# Designing a minibinder for a DUF1805 domain-containing protein

The target is a DUF1805 domain-containing protein.

Target sequence: MMQIDSIEIGGKVYQFFKSDLGNAPLLFIKGSKGYAMCGYLNMETSNKVGDIAVRVMGVKTLDDMLSAKVVEASQEAQKVGINPGDVLRNVIDKL

Starting binder: MLKKKSEIPPENSFIVRVIFRDGGKVKRDAIQFDESDPQDIAHAFFELIVRQSRFGGTISVAEMKGKSEAVKELARAVVRFFNLN

Modelled complex:
Amino acid sequence: MMQIDSIEIGGKVYQFFKSDLGNAPLLFIKGSKGYAMCGYLNMETSNKVGDIAVRVMGVKTLDDMLSAKVVEASQEAQKVGINPGDVLRNVIDKL
Amino acid sequence: MLKKKSEIPPENSFIVRVIFRDGGKVKRDAIQFDESDPQDIAHAFFELIVRQSRFGGTISVAEMKGKSEAVKELARAVVRFFNLN
């Protein structure tokens, strides 16, 4: 099952993607400046290309993602004030 | 990370060829992955996300070679997702 939604948070619009894959779904939130990704993905590529990117883990739904703590933030994400341990909902406006 | 081409059994090989367009600029690209491995599938589509983000504009599927109809449907959904913003 695949889900694509536009979501509005704090007056900004984000695109949400969810797809069943293996034992956990593939989850992704795209903003105007950066993106949040699930545990299937790793940060190496995001850092290499200089993206504003954050990674969360243990999530199955949009609400899980937004309530999750950032486990990794790219170098560029850290430059805009996103750090490991931040709750995604509280920093999503920087994506 | 994506599996290397040599790590993908030929019977599981899935190839997506894409075209990126941004105004008058056009770039063709391709990605190969193991269609039986959820981790490799996820990495492949994430890699396309990153490449589209760097190029800008829109992405379209030019060709898919592989067995899984479910993976083909996923590729189309992912491409639709990237074009939404």
């Amino acid at each position: 099952m695949m889900q694509i939604d536009s979501i509005e948070i704090g007056g900004k619009v984000y695109q949400f993607f969810k797809s069943d894959l293996g034992n956990a779904p593939l989850l992704f939130i795209k903003g105007s400046k950066g993106y949040a990704m699930c545990g299937y993905l790793n940060m190496e590529t995001s850092n290499k290309v200089g993206d504003i990117a954050v990674r969360v883990m243990g999530v199955k739904t949009l609400d899980d993602m937004l309530s999750a703590k950032v486990v990794e933030a790219s170098q560029e994400a850290q430059k805009v004030g996103i750090n490991p341990g931040d709750v995604l909902r509280n920093v999503i406006d920087k994506l | 990370m994506l599996k290397k081409k040599s790590e993908i059994p030929p019977e599981n090989s899935f190839i997506v060829r894409v075209i990126f367009r941004d105004g008058g600029k056009v770039k063709r690209d391709a990605i190969q992955f193991d269609e039986s491995d959820p981790q490799d599938i996820a990495h492949a589509f994430f890699e396309l996300i990153v490449r589209q983000s760097r190029f800008g504009g829109t992405i379209s599927v030019a060709e898919m070679k592989g067995k899984s109809e479910a993976v083909k449907e996923l590729a189309r959904a992912v491409v639709r997702f990237f074009n939404l913003n």

Every structure and binding verdict here comes from computation rather than experiment.

## Along the binder's first helix

Problem: Binder Phe46, in helix 1, rests against target Phe28, Tyr35, Met37 and Leu41. Is F46I neutral for binding?

Solution: No, it is predicted to be detrimental, so the starting design remains the incumbent, our best so far. The variant cannot be placed reliably on the target; perhaps isoleucine covers too little of this patch.

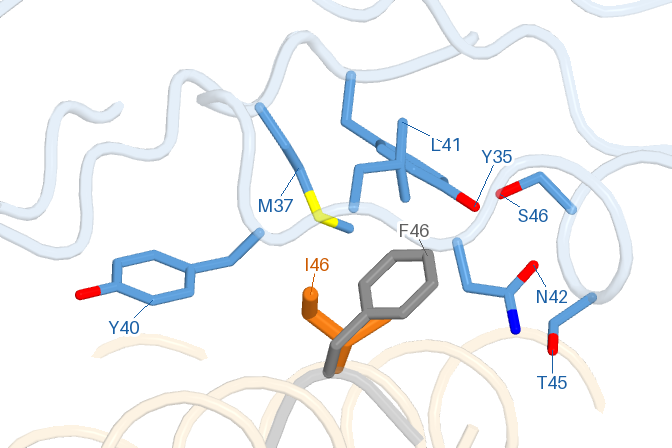
F46I, with the old side chain gray, the new one orange, and target residues including Tyr35, Met37 and Leu41 blue. Only one of the repeated predictions is pictured each time, with dashes for its possible hydrogen bonds; the text counts only contacts that most of the models share.

Problem: Binder Ala42, a turn earlier, touches target Tyr40. Any binding penalty from A42W?

Solution: Yes, a predicted penalty. No trustworthy bound structure emerges, and tryptophan may simply be too large for the space.

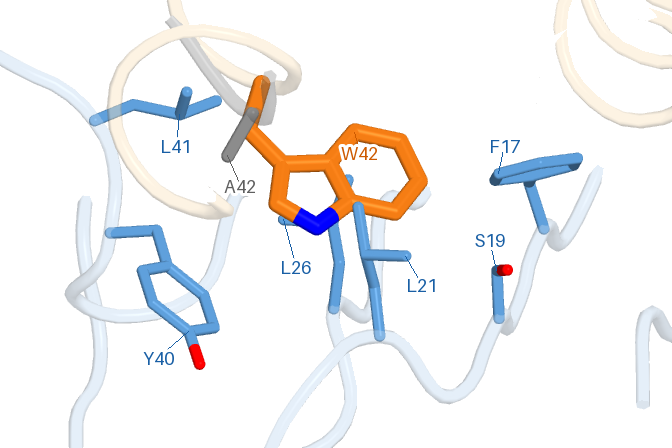
A42W near target Leu21, Leu26 and Tyr40.

Problem: Binder Ile49, in helix 1, leans on target Phe28. How does I49L compare with the incumbent?

Solution: It probably outperforms it, and the mutation is kept. Leucine still meets Phe28, while the backbones of binder Phe82 and Leu84 gain hydrogen bonds to target Lys30. Moving the side chain's branch away from the backbone may let the binder settle more snugly.

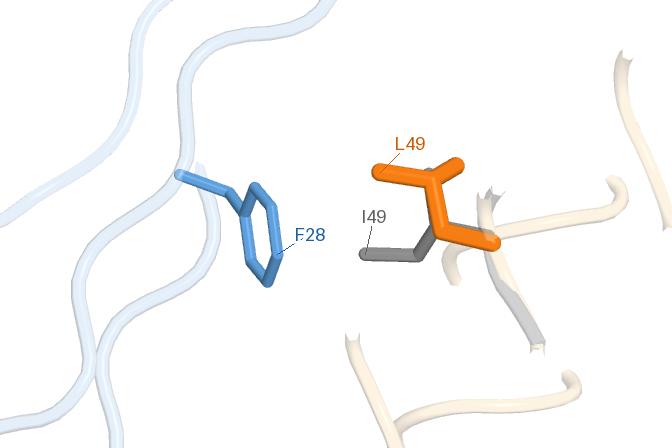
I49L beside target Phe28.

Problem: Binder Ser53, further along helix 1, only grazes target Asp51. Is S53R a neutral change?

Solution: No, it brings a large predicted benefit and joins the incumbent. Arginine forms a salt bridge with target Asp51, hydrogen-bonds to the Lys33 backbone and lies against Tyr35, which binder Leu49 now touches too. Its length and positive tip seem well matched to an aromatic surface beside an acid.

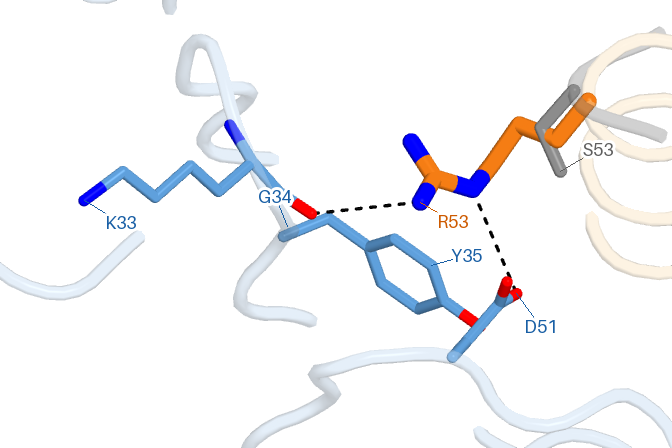
S53R with target Lys33, Tyr35 and Asp51.

## Helix 2 and the target's strands

Problem: Binder Phe81, in helix 2, nestles among target Ile4, Gln15, Phe16, Phe17 and Phe28, and its backbone hydrogen-bonds to Lys30. Does F81M carry a penalty?

Solution: Yes, a large one is predicted. The binder's placement becomes uncertain, suggesting that flexible methionine cannot replace a broad, rigid ring in this aromatic cluster.

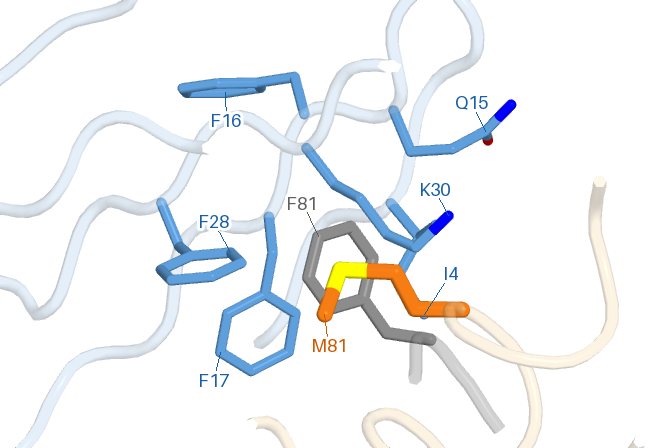
F81M among target Ile4, Phe16, Phe17 and Phe28.

Problem: Binder Leu74, earlier in helix 2, contacts target Phe17. How does L74M fare against the incumbent?

Solution: It probably matches it, so leucine stays. Methionine touches target Met2, Ser19 and Leu21 instead, and binder Ala77 also leaves Phe17. The gains and losses may cancel.

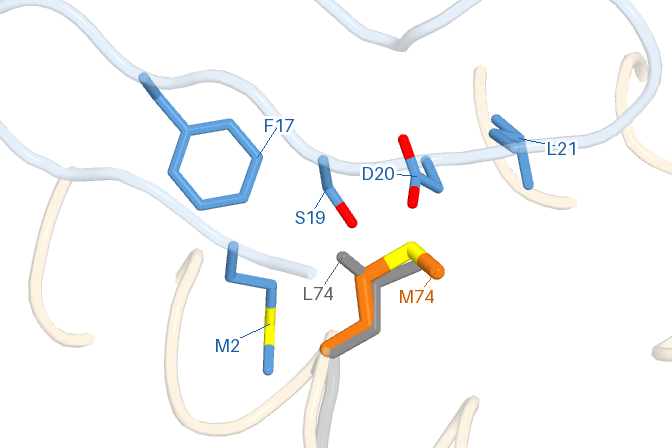
L74M near target Met2, Phe17, Ser19 and Leu21.

Problem: Binder Val78, in helix 2, also sits on target Phe17. Is V78F neutral?

Solution: No, predicted binding suffers. The ring adds target Leu26 and Phe28, and helix 1 gains contacts around target Tyr40, but binder Leu49 loses target Tyr35 and binder Ala77 loses target Met2. The extra bulk may shift how both helices sit.

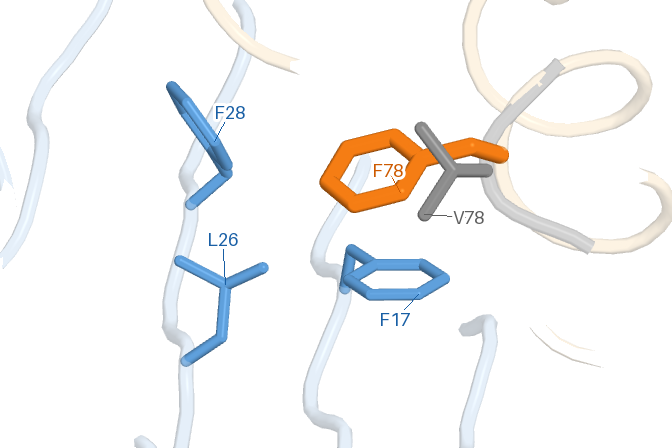
V78F with target Phe17, Leu26 and Phe28.

## The later helical turns and the tail

Problem: Back in helix 1, binder Arg53 engages target Lys33, Tyr35 and Asp51. Any binding penalty from R53I?

Solution: Yes, a heavy predicted penalty. Isoleucine retains only Tyr35, and binder Leu49, Ala77 and Phe81 lose contacts too. Gains around target Tyr40 apparently cannot offset these losses, which include the salt bridge.

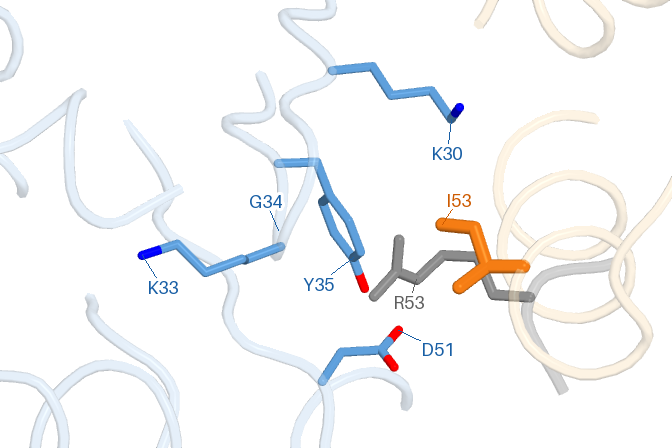
R53I near target Lys33, Tyr35 and Asp51.

Problem: Binder Arg80, in helix 2, just brushes target Ile4. How does R80V compare with the incumbent?

Solution: It probably ties, and arginine stays. Valine is just as loosely associated with Ile4, so there seems little to gain or lose.

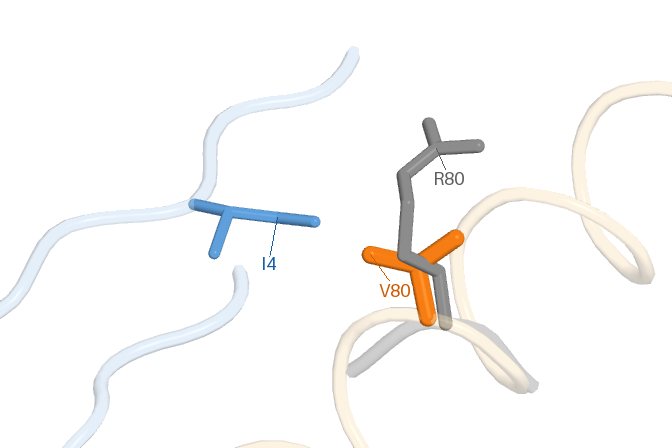
R80V beside target Ile4.

Problem: Binder Leu49 now spans target Phe28 and Tyr35 from helix 1. Is the reversion L49I neutral?

Solution: No, it is predicted to be very harmful. Isoleucine holds Phe28 but misses Tyr35. The gap between these isomers is wider than before, possibly because leucine reaches Tyr35 once binder Arg53 is present.

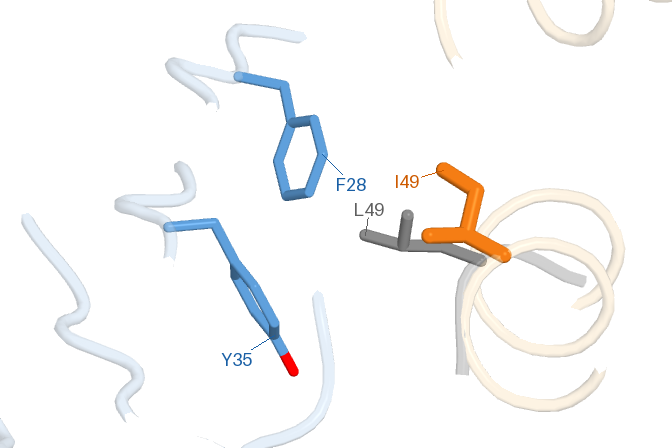
L49I with target Phe28 and Tyr35.

Problem: Binder Asn85, in the tail loop, hydrogen-bonds through its backbone to target Gln15. Does N85Y cost anything?

Solution: Yes, binding is expected to weaken. The backbone bond survives, and the contacts offer no explanation for the drop.

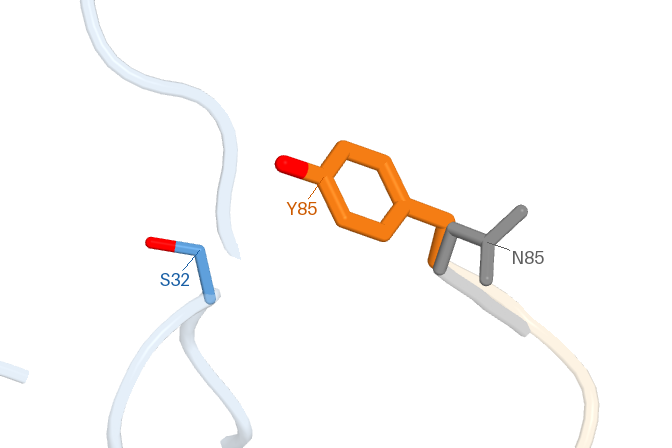
N85Y near target Ser32.

Problem: Binder Arg53 links helix 1 to target Lys33, Tyr35 and Asp51. How does R53V measure up?

Solution: It probably underperforms the incumbent. Valine touches only Tyr35, and binder His43 and Phe81 lose hydrogen bonds to the target. A short, uncharged side chain cannot pair with Asp51, which likely contributes.

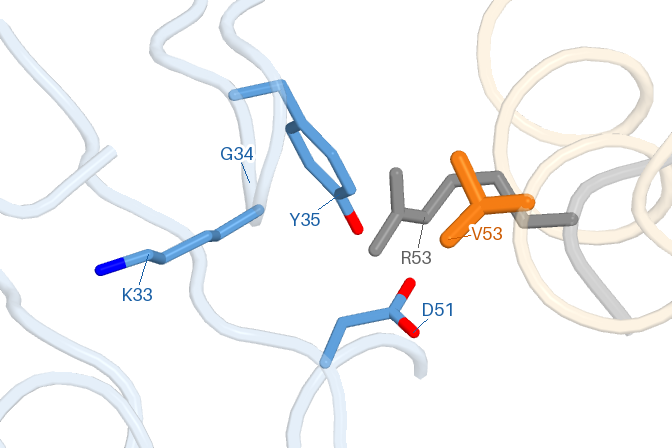
R53V beside target Lys33, Tyr35 and Asp51.

## The contact face of helix 1

Problem: In the incumbent, binder Phe46 lies against target Tyr35, Met37, Leu41, Asn42 and Thr45. Is F46Q neutral for binding?

Solution: No, it is predicted to be beneficial, and this variant becomes the incumbent. Glutamine still touches target Met37 and Asn42, and hydrogen-bonds to the Asn42 backbone and to Ser46. Binder Pro38 and His43 gain contacts as well. The site looks greasy, but it seems to reward polar bonds that neither phenylalanine nor isoleucine can offer.

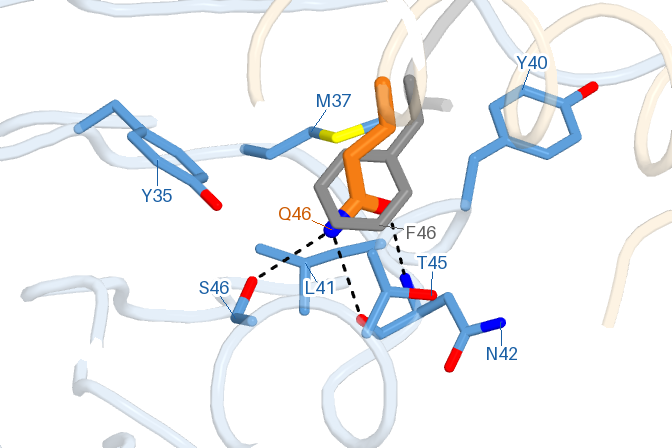
F46Q among target Met37, Asn42 and Ser46.

Problem: Binder Leu49 still bridges target Phe28 and Tyr35. Any penalty from L49V?

Solution: Yes, a steep one in the prediction. Valine keeps only Phe28, and binder Phe82 loses its contact with that ring. Like isoleucine, valine branches close to the backbone, a shape that appears unable to span both aromatics.

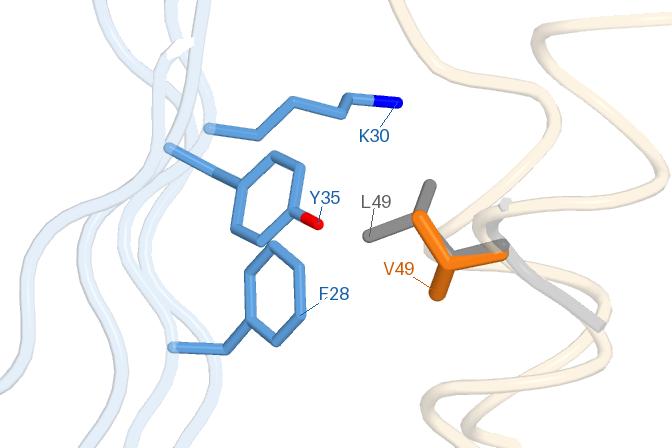
L49V with target Phe28, Lys30 and Tyr35.

Problem: Binder Ala42 tucks against target Tyr40. How does A42I compare with the incumbent?

Solution: It probably falls far short. Isoleucine adds target Leu21 and Leu26, yet binder Pro38 loses target Gly22 and Tyr40, and binder His43 loses target Asn42. Together with the tryptophan result, this suggests that bulk here pries the helix away.

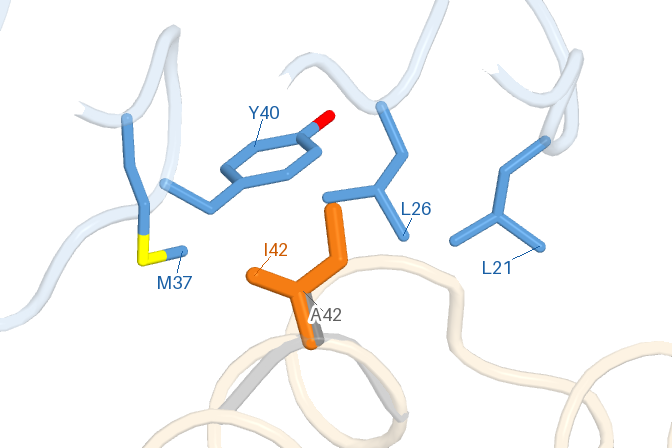
A42I among target Leu21, Leu26 and Tyr40.

Problem: Binder Arg53 pairs with target Asp51 while contacting Lys33 and Tyr35. Is R53F a neutral swap?

Solution: No, the computed effect is detrimental. The ring lies along target Lys30, Lys33, Gly34 and Tyr35, but arginine's polar bonds vanish, and binder Val50 and Phe81 lose contacts. Added packing seems a poor substitute for charge pairing.

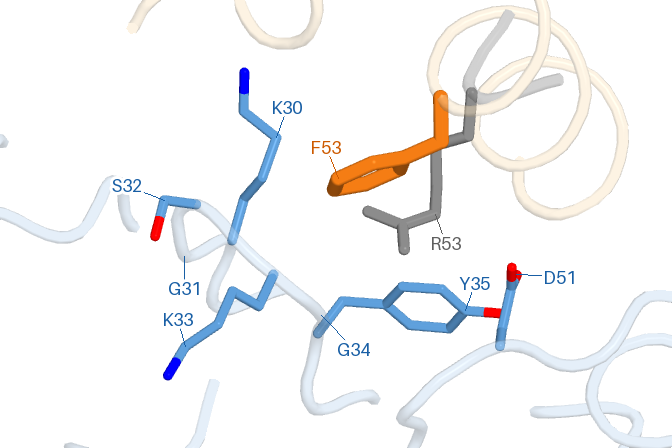
R53F near target Lys30, Lys33, Tyr35 and Asp51.

Problem: Binder Arg53 rests on target Tyr35 and makes polar bonds to Lys33 and Asp51. Is there a penalty for R53Y?

Solution: Yes, a large predicted one. Tyrosine touches target Lys30, Gly34 and Tyr35 and hydrogen-bonds to the Gly31 and Gly34 backbones. Losing the salt bridge probably matters again, though the contacts do not explain why the drop exceeds phenylalanine's.

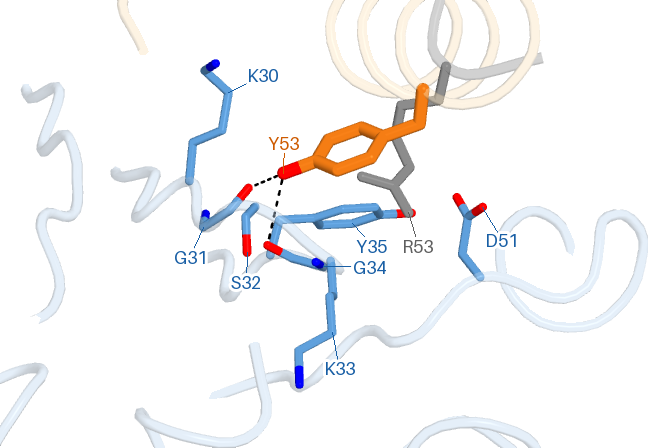
R53Y with target Gly31, Gly34, Tyr35 and Asp51.

## Helix 2 beside target Ile4 and Phe17

Problem: Binder Arg80 makes only glancing contact with target Ile4. How does the charge reversal R80D compare with the incumbent?

Solution: It probably matches it and is not adopted. Aspartate finds no lasting partner on the target, so charge at this peripheral position appears unimportant.

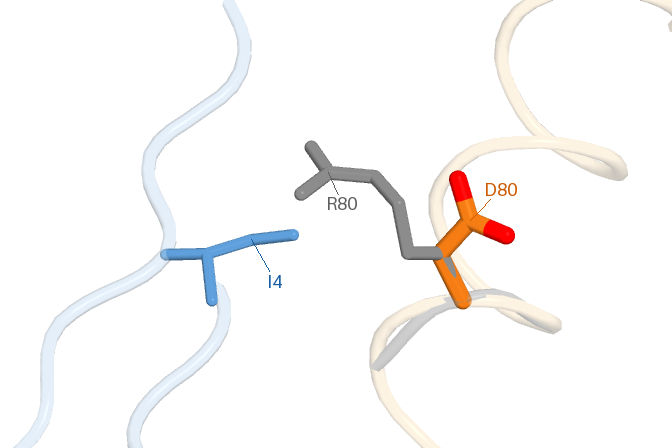
R80D near target Ile4.

Problem: Binder Val78 still rests on target Phe17. Is V78F neutral now that the binder carries Gln46?

Solution: No, it is again predicted to be detrimental. The ring reaches target Phe17, Leu26 and Phe28, but binder Val50 loses target Thr45. Binder Arg53 leaves target Tyr35 and switches its hydrogen bond from Lys33 to Gly31. Crowding beneath one helix seems to disturb the other.

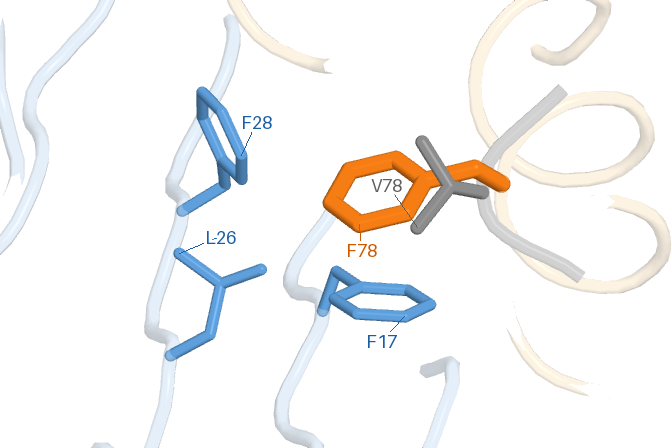
V78F in the Gln46 binder, with target Phe17, Leu26 and Phe28.

## The whole interface

The best design combines F46Q, I49L and S53R, and is predicted to bind far better than the start.

Final binder: MLKKKSEIPPENSFIVRVIFRDGGKVKRDAIQFDESDPQDIAHAFQELLVRQRRFGGTISVAEMKGKSEAVKELARAVVRFFNLN

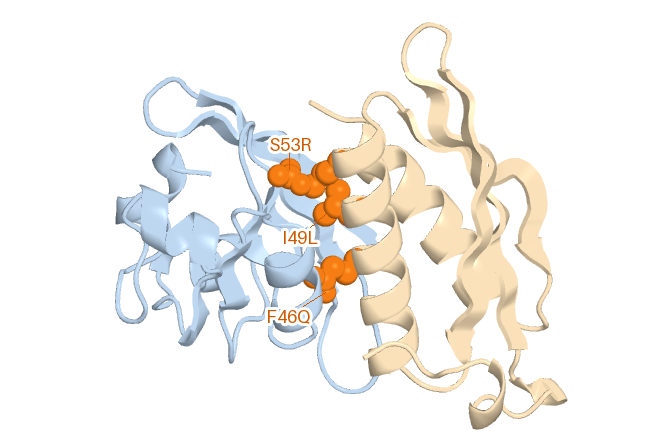
The final complex, with the target pale blue, the binder pale orange and the side chains that differ from the start as orange spheres.

On binder helix 1, the predictions favor a small alanine at 42 against target Tyr40, a hydrogen-bonding glutamine at 46 for target Asn42 and Ser46, and leucine at 49 across target Phe28 and Tyr35. At 53 they favor a long, positive arginine that reaches target Asp51. On helix 2, they favor an aromatic Phe81 among the target's phenylalanines and a compact Val78. Binder position 74 accepts methionine, and 80 tolerates both valine and aspartate.

They argue against added bulk at binder positions 42 and 78, isoleucine at 46, isoleucine or valine at 49, hydrophobic or aromatic replacements at 53, methionine at 81 and tyrosine at 85. Touching more of this target is not enough: the favored side chains suit the local chemistry and appear to leave their neighbors well seated.